Student: The target is a DUF6802 domain-containing protein from Rhodococcus, possibly just one domain of it: MATMDSPLLPELDPESFGHGSGPVALTDLTHDIDGDGVLDTQTFVVGDSTVVASDMDGDGDADHLTMFDSSGGFESWEFQRHDDGTETWTRTDEGNLSGL

The starting binder is a nanobody: QVQLVESGGGSVQAGGSLRLSCAASGSISSILYMAWFRQAPGKGREGVAVIFPTGLSYDAVKGRFTISQDNAKNTLYLQMNSLKPEDTAMYYCAAERPFLNVRSLLRPEGYAYWGQGTQVTVSS

Folding the sequences together gives this model.
Amino acid sequence: MATMDSPLLPELDPESFGHGSGPVALTDLTHDIDGDGVLDTQTFVVGDSTVVASDMDGDGDADHLTMFDSSGGFESWEFQRHDDGTETWTRTDEGNLSGL
Amino acid sequence: QVQLVESGGGSVQAGGSLRLSCAASGSISSILYMAWFRQAPGKGREGVAVIFPTGLSYDAVKGRFTISQDNAKNTLYLQMNSLKPEDTAMYYCAAERPFLNVRSLLRPEGYAYWGQGTQVTVSS
Repeated sequence: MATMDSPLLPELDPESFGHGSGPVALTDLTHDIDGDGVLDTQTFVVGDSTVVASDMDGDGDADHLTMFDSSGGFESWEFQRHDDGTETWTRTDEGNLSGL
Repeated sequence: QVQLVESGGGSVQAGGSLRLSCAASGSISSILYMAWFRQAPGKGREGVAVIFPTGLSYDAVKGRFTISQDNAKNTLYLQMNSLKPEDTAMYYCAAERPFLNVRSLLRPEGYAYWGQGTQVTVSS
């Protein structure tokens, strides 16, 4: 089915993404990064950003994602569900590939 | 499992060009990153360039080397221009499936699959 009839990409806005953003539901898992025969990872483009997002616990929502911009900048984030029922993203890394 | 086979190495005079190829086969649906590394005599293995399935790429030797892939996405290339004697090294294709620390993208510990390498020798 054509992409214009329904969304094929996860709902994510790199410019507004942060700690209080909600779960990111993955829509088309294309990679099996742990090699167990089960697809777990989706790569996609939003604007000028490439996103690599993984659902490792199988609940349909990304547990981890990394965003890369066209200049080599990157941010990595982990999703957490807390005991009080709140859900948050924590930035676990950031930098630029040019400085590595 | 994933198999990587490099080709295109050889000897060239300084200022010359070479194009390396890396053919990937096997369980390639698990590959997330592909990269070129090199190892000069007496040195550690260092990252040269990395490419993502989306086509986003980064190279560590700006202005001289270009990483690319063809439409089939099973072959990775490294175009090397304006070669210098210090570019002399064994060049390796590498691939990784696990989602790991991004800072490892240009470090050998970030990659699980390796080709056997292709030698590039640049004479002055």

Both chains are numbered sequentially, without antibody numbering. Where do they meet?

Tutor: On a target surface built mainly from strands, including Thr43, Thr50, Val52, Phe68, Phe74 and Asp93. Loop residues His31, Ile33 and Leu100 border it, along with helical Leu97 and Ser98. Nothing here is measured in a lab: structures and outcomes alike are computed predictions.

Student: Binder Tyr58, in CDR2, rests against target Leu97 and Ser98. Is p.Tyr58His predicted to outperform the starting design?

Tutor: No, they are predicted to perform alike. Histidine reaches the same two residues, so a smaller ring seems sufficient. The starting design remains the current lead.

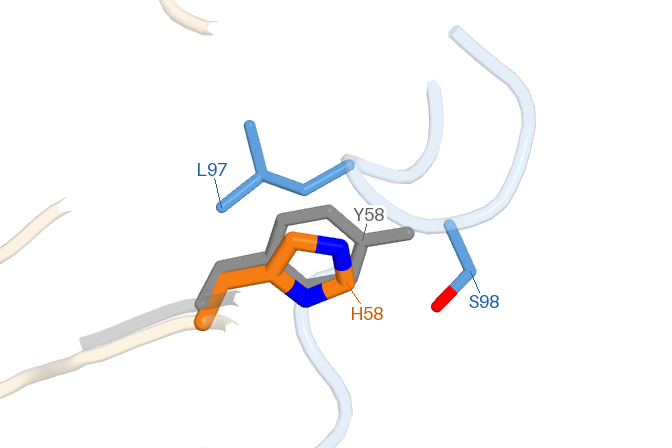
The change p.Tyr58His beside target Leu97 and Ser98, with the old side chain gray, the new one orange and target residues blue. These views use one predicted model apiece and draw its polar contacts as dashes; only those that persist from model to model count as bonds in the text.

Student: In CDR3, Arg103 forms a salt bridge with target Asp93, hydrogen-bonds to the Glu94 backbone and touches Phe74 and Leu100. Before I order p.Arg103His, is it expected to hurt binding?

Tutor: No, it looks essentially neutral and is not kept. Histidine hydrogen-bonds to target Asp93 and still touches Leu100, suggesting that a compact polar partner can replace the salt bridge.

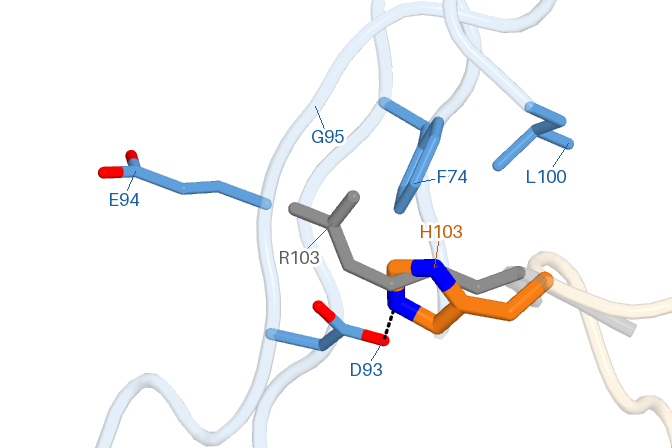
The change p.Arg103His with target Phe74, Asp93, Glu94 and Leu100.

Student: Is predicted binding preserved if that same arginine changes by p.Arg103Tyr?

Tutor: No, it is predicted to fall. The model cannot place this design reliably, so no contacts explain the loss. Perhaps the larger ring fits poorly where arginine and histidine both fit.

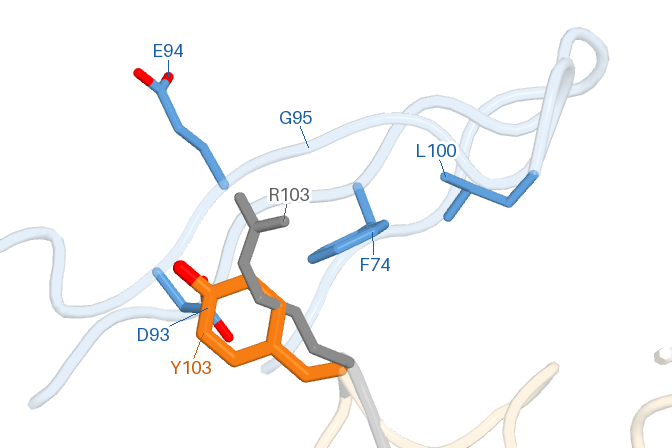
The change p.Arg103Tyr with target Phe74, Asp93, Glu94 and Leu100.

Student: CDR3's Leu106 only grazes target Leu97. Does p.Leu106Val beat the current lead in the predictions?

Tutor: No, they come out level, so leucine stays. Valine makes no consistent target contact, and the original one probably contributes little.

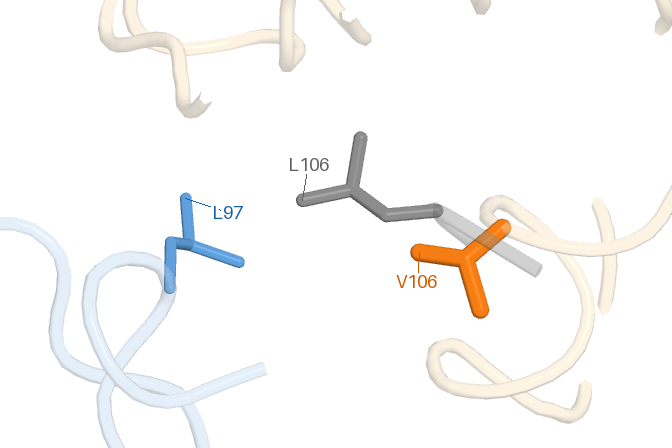
The change p.Leu106Val beside target Leu97.

Student: CDR2's Thr54 sits against target Thr43, Val45 and Thr50, hydrogen-bonding to the last, while Tyr58 meets the target helix. Would p.Thr54Gly + p.Tyr58Gly hurt predicted binding?

Tutor: No, the pair is predicted to be about neutral and is not kept. Gly54 just brushes target Thr50, and Gly58 target Leu100. Binder Val50 now reaches target Leu100, which may compensate, but neither removed side chain looks essential in this design.

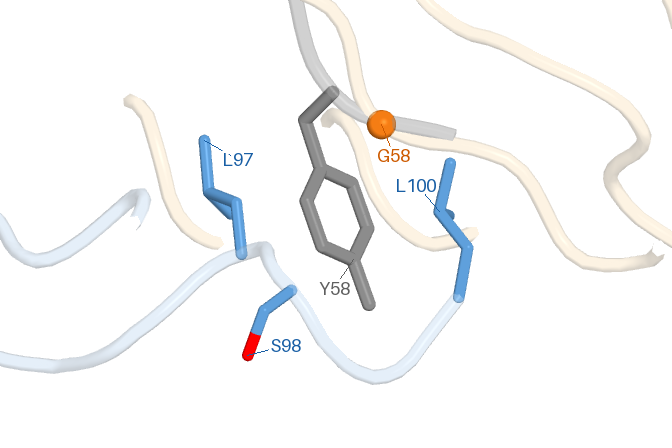
The change p.Tyr58Gly with target Leu97, Ser98 and Leu100.

Student: Leu56, in CDR2, lies against target Thr50, Phe68 and Ser70. Does predicted binding survive p.Leu56Trp?

Tutor: It is predicted to improve greatly, and this becomes the current lead. Tryptophan spans target Thr50, Phe68 and Leu97 and hydrogen-bonds to the Asp69 backbone. Its broad ring probably covers the hydrophobic patch better, while its ring NH offers a donor that leucine lacks.

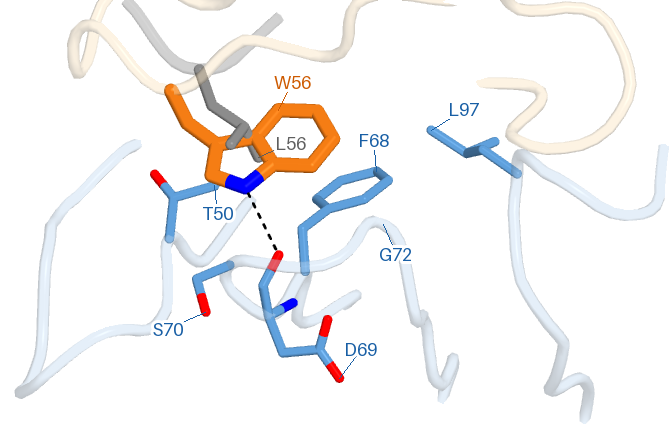
The change p.Leu56Trp with target Thr50, Phe68, Asp69, Ser70 and Leu97.

Student: Tyr58 now touches target Gly72, Leu97 and Ser98, bonding to the Ser98 backbone. The binder's Leu100, in CDR3, touches target Val52 and Thr66. Is p.Tyr58Trp + p.Leu100Pro expected to outperform the current lead?

Tutor: No, it is predicted to do far worse. The binder shifts, Trp58 meets target Leu100 instead, and Pro100 has no stable contact. Either tryptophan's bulk or proline's constraint on the loop could be responsible.

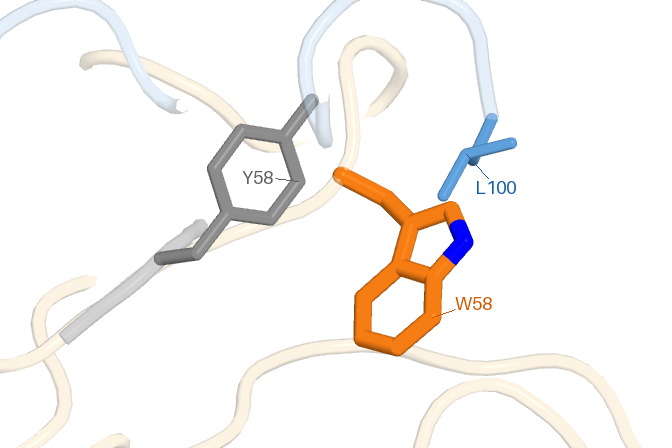
The change p.Tyr58Trp beside target Leu100, with the old binder overlaid on the new pose.

Student: CDR2's Phe52 contacts target Val52 and Phe68, and CDR3's Arg97 skims target Asp32 and Ile33. Should I expect p.Phe52Leu + p.Arg97His to hurt binding?

Tutor: No, the pair is predicted to help and becomes the current lead. Leu52 keeps both contacts, while His97 makes no lasting one. Binder Tyr33 gains target Phe68, and binder Ser29 forms a backbone hydrogen bond with target Asp32. Smaller side chains may let the loops settle, but neither change can be credited alone.

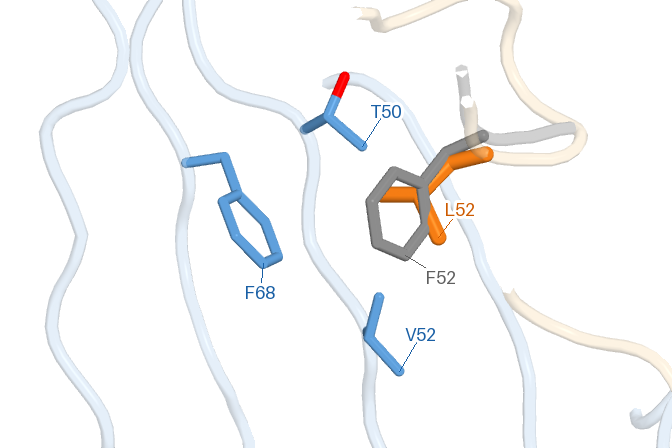
The change p.Phe52Leu with target Thr50, Val52 and Phe68.

Student: Ser29, in CDR1, has that backbone bond, and Thr54 nestles among target Thr43, Phe44, Val45 and Thr50. Is predicted binding preserved with p.Ser29Ile + p.Thr54Phe?

Tutor: No, it drops sharply in the prediction, and the binder shifts. Ile29 keeps the backbone bond and adds target Leu39, but Phe54 lies against target Thr50 and Phe68, without threonine's hydrogen bond. The ring may be too big for threonine's niche, though the changes are not separated.

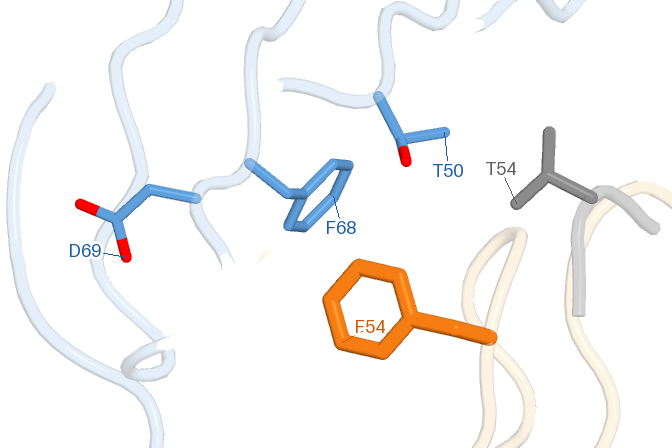
The change p.Thr54Phe with target Thr50, Phe68 and Asp69, the old binder overlaid on the new pose.

Student: CDR2's Pro53 touches target His31, and CDR3's Pro98 is just within reach of target Ile33. Does p.Pro53Asn + p.Pro98Ser outperform the current lead in the model?

Tutor: Yes, it is predicted to, and it becomes the current lead. Asn53 hydrogen-bonds to target His31 and Thr43, and binder Ser98 to the target's Ile33 backbone. Binder Phe99 gains target Val52, Thr66 and Phe68, although the new contacts from binder Ser29 and Tyr33 disappear. Replacing the prolines supplies hydrogen-bond donors and may free the loops, with the credit belonging to the pair.

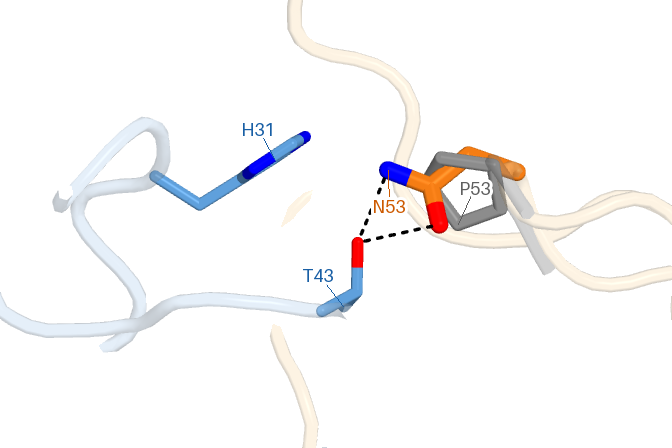
The change p.Pro53Asn with target His31 and Thr43.

Student: Asn53 has those two bonds, and CDR3's Val102 sits against target Phe68, Phe74 and Leu97. Before ordering p.Asn53Ala + p.Val102Asn, should I expect weaker binding?

Tutor: Yes, predicted binding suffers. Ala53 cannot make the bonds. Asn102 bonds to target Ser76 and Asp93 and keeps Phe74, but loses Phe68 and Leu97. The new polar contacts apparently fail to repay what the two positions give up.

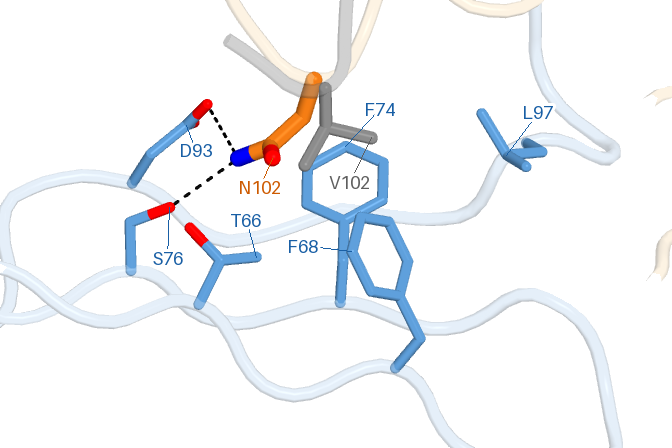
The change p.Val102Asn with target Phe68, Phe74, Ser76, Asp93 and Leu97.

Student: CDR1's Ser30 lightly touches target His31, and Tyr58 still bonds to the target's Ser98 backbone. Does predicted binding hold with p.Ser30Ile + p.Tyr58Phe?

Tutor: Yes, it is essentially preserved in the prediction, and the current lead stands. Ile30 stays marginal. Phe58 keeps the packing without the hydrogen bond, so the hydroxyl seems dispensable.

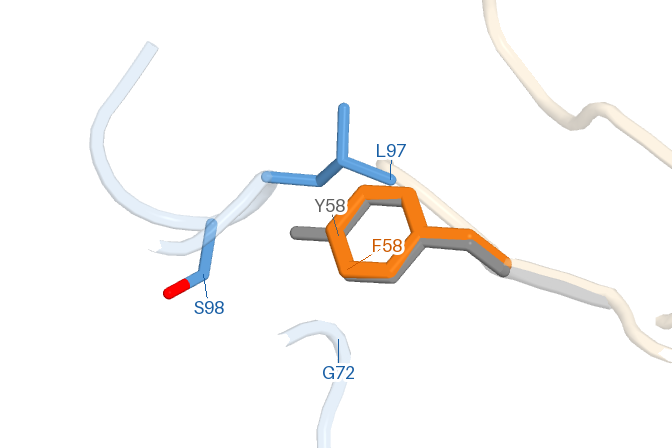
The change p.Tyr58Phe with target Gly72, Leu97 and Ser98.

Student: CDR1's Ile31 grazes target His31, while CDR3's Phe99 covers target Val52, Thr66 and Phe68. Is p.Ile31Leu + p.Phe99Leu predicted to beat the current lead?

Tutor: No, it is predicted to underperform. Leu31 remains peripheral, and Leu99 retains only target Val52. Losing the ring's reach is the likelier cause, though that change is not isolated.

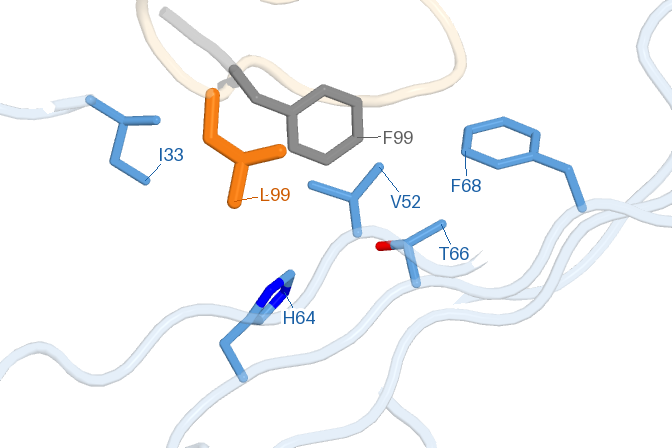
The change p.Phe99Leu with target Val52, Thr66 and Phe68.

Student: Thr54 still occupies its niche and bonds to target Thr50. Would p.Thr54Ile hurt in the predictions?

Tutor: Yes, predicted binding weakens. Isoleucine only brushes target Thr50 and Ser70, and binder Asn53 stops packing against target Thr43. Glycine also lacks the hydroxyl yet is tolerated in the earlier pair, so size may matter more than the lost bond.

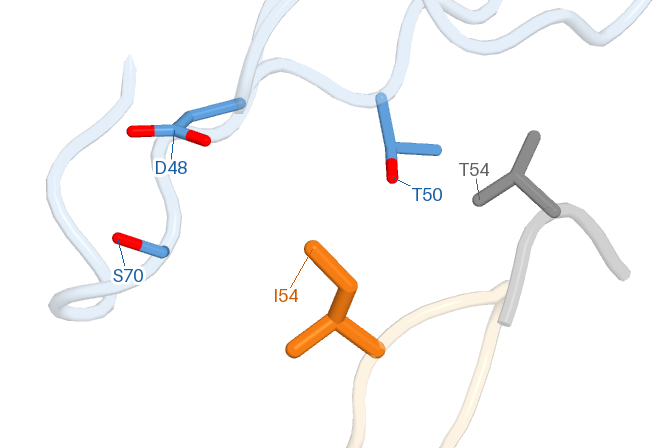
The change p.Thr54Ile with target Asp48, Thr50 and Ser70, the old binder overlaid on the new pose.

Student: Trp56 and Val102 both touch target Phe68 and Leu97. Is binding expected to be preserved with p.Trp56Thr + p.Val102Glu?

Tutor: No, a large loss is predicted. Thr56 reaches only target Thr50, with a hydrogen bond. Glu102 bonds to target Thr66 and Ser76 but brings negative charge close to Asp93. Reduced hydrophobic cover and charge repulsion probably both contribute.

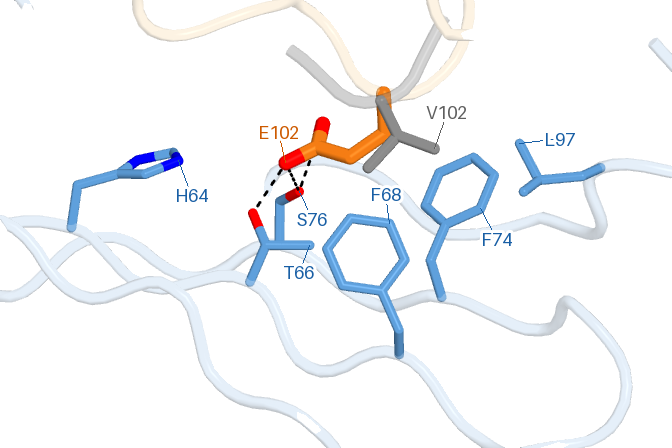
The change p.Val102Glu with target Thr66, Phe68, Phe74, Ser76 and Leu97.

Student: Ile31 skims target His31, and binder Ser98 bonds to the target's Ile33 backbone. Does p.Ile31Gly + p.Ser98Phe come out ahead in the model?

Tutor: No, it is predicted to fall far behind. The binder shifts, Gly31 has no consistent contact, Phe98 meets target Leu39, and Asn53 loses both hydrogen bonds. The ring may crowd this edge, or glycine may loosen CDR1.

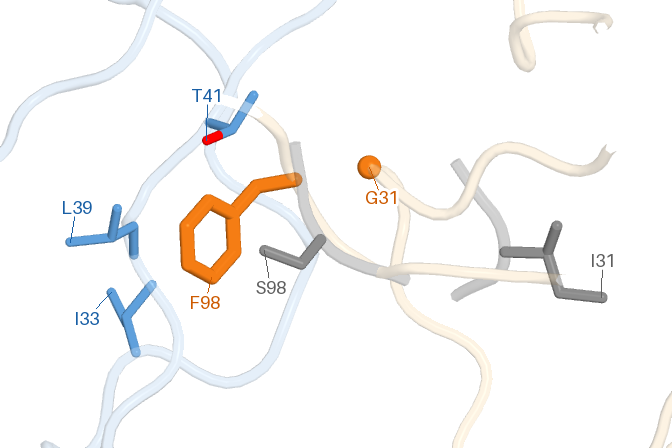
The changes p.Ile31Gly + p.Ser98Phe with target Ile33, Leu39 and Thr41.

Student: Val102 has its hydrophobic contacts, and Arg103 its salt bridge to target Asp93. Before I order p.Val102Glu + p.Arg103Asn, is it expected to hurt?

Tutor: Yes, predicted binding suffers badly. Asn103 keeps a hydrogen bond to target Asp93, but Glu102 again sits near that acid, now without arginine to offset the charge. Since histidine is tolerated at 103, glutamate is the stronger suspect, though it never appears alone.

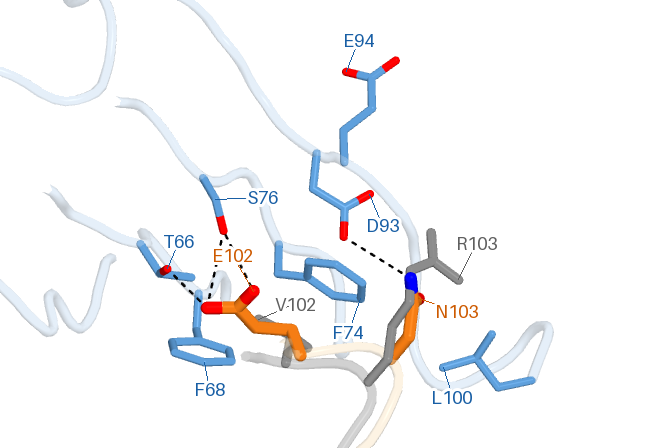
The changes p.Val102Glu + p.Arg103Asn with target Thr66, Phe68, Phe74, Ser76 and Asp93.

Student: CDR1's Leu32 touches target His31, and Trp56 bridges target Thr50, Phe68 and Leu97. Is predicted binding maintained with p.Leu32Tyr + p.Trp56Ile?

Tutor: No, it is predicted to be much reduced. Tyr32 adds target Ile33 and Val52 and bonds to Thr43, which binder Asn53 loses. Ile56 gives up target Leu97 and the Asp69 backbone bond. Losing tryptophan probably matters, and tyrosine may also displace Asn53.

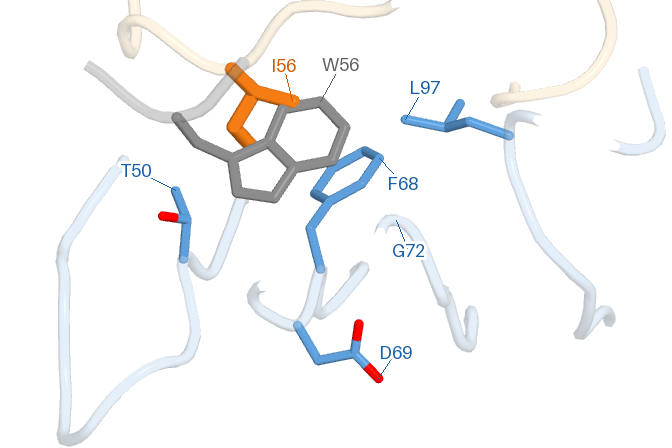
The change p.Trp56Ile with target Thr50, Phe68, Asp69 and Leu97.

Student: Trp56 also has that Asp69 backbone bond on the target. Is p.Trp56Arg alone predicted to outperform the current lead?

Tutor: No, it is predicted to underperform. Arginine forms a salt bridge and a backbone hydrogen bond with target Asp48 but leaves Phe68 and Leu97. Charge pairing seems a poor substitute for covering that patch.

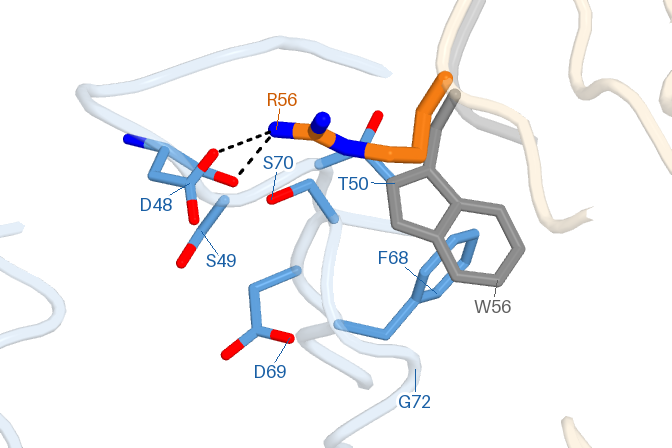
The change p.Trp56Arg with target Asp48, Thr50, Phe68 and Asp69.

Student: Which design is best overall?

Tutor: The one carrying p.Phe52Leu + p.Pro53Asn + p.Leu56Trp + p.Arg97His + p.Pro98Ser. It is predicted to bind far better than the start, with a confidently modelled interface: QVQLVESGGGSVQAGGSLRLSCAASGSISSILYMAWFRQAPGKGREGVAVILNTGWSYDAVKGRFTISQDNAKNTLYLQMNSLKPEDTAMYYCAAEHSFLNVRSLLRPEGYAYWGQGTQVTVSS

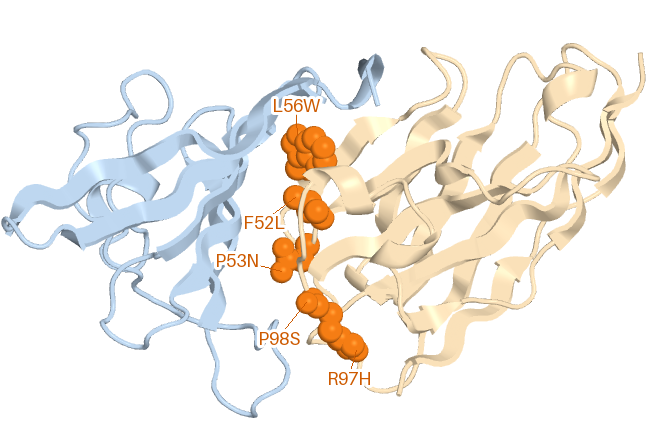
The final complex, with the target pale blue, the binder pale orange and side chains differing from the start as orange spheres.

Student: So what does this target want from a binder?

Tutor: The predictions favor hydrophobic cover around target Phe68 and Leu97. Binder Trp56 has the clearest support, joined by aromatic Phe99, compact Val102, and Leu52 and Leu105. At the edge, they favor small polar residues: Asn53 facing target His31 and Thr43, and binder Ser98 facing target Ile33, supported as a pair. Position 54 suits a small residue such as threonine, and 103 suits arginine or histidine opposite target Asp93. Position 58 is fairly forgiving.

They disfavor replacing Trp56, adding bulk at 54 and placing tyrosine at 103. Less certainly, because the changes come in pairs, they disfavor polar or acidic residues at 102, a large ring at 98, and tryptophan at 58 combined with proline at 100.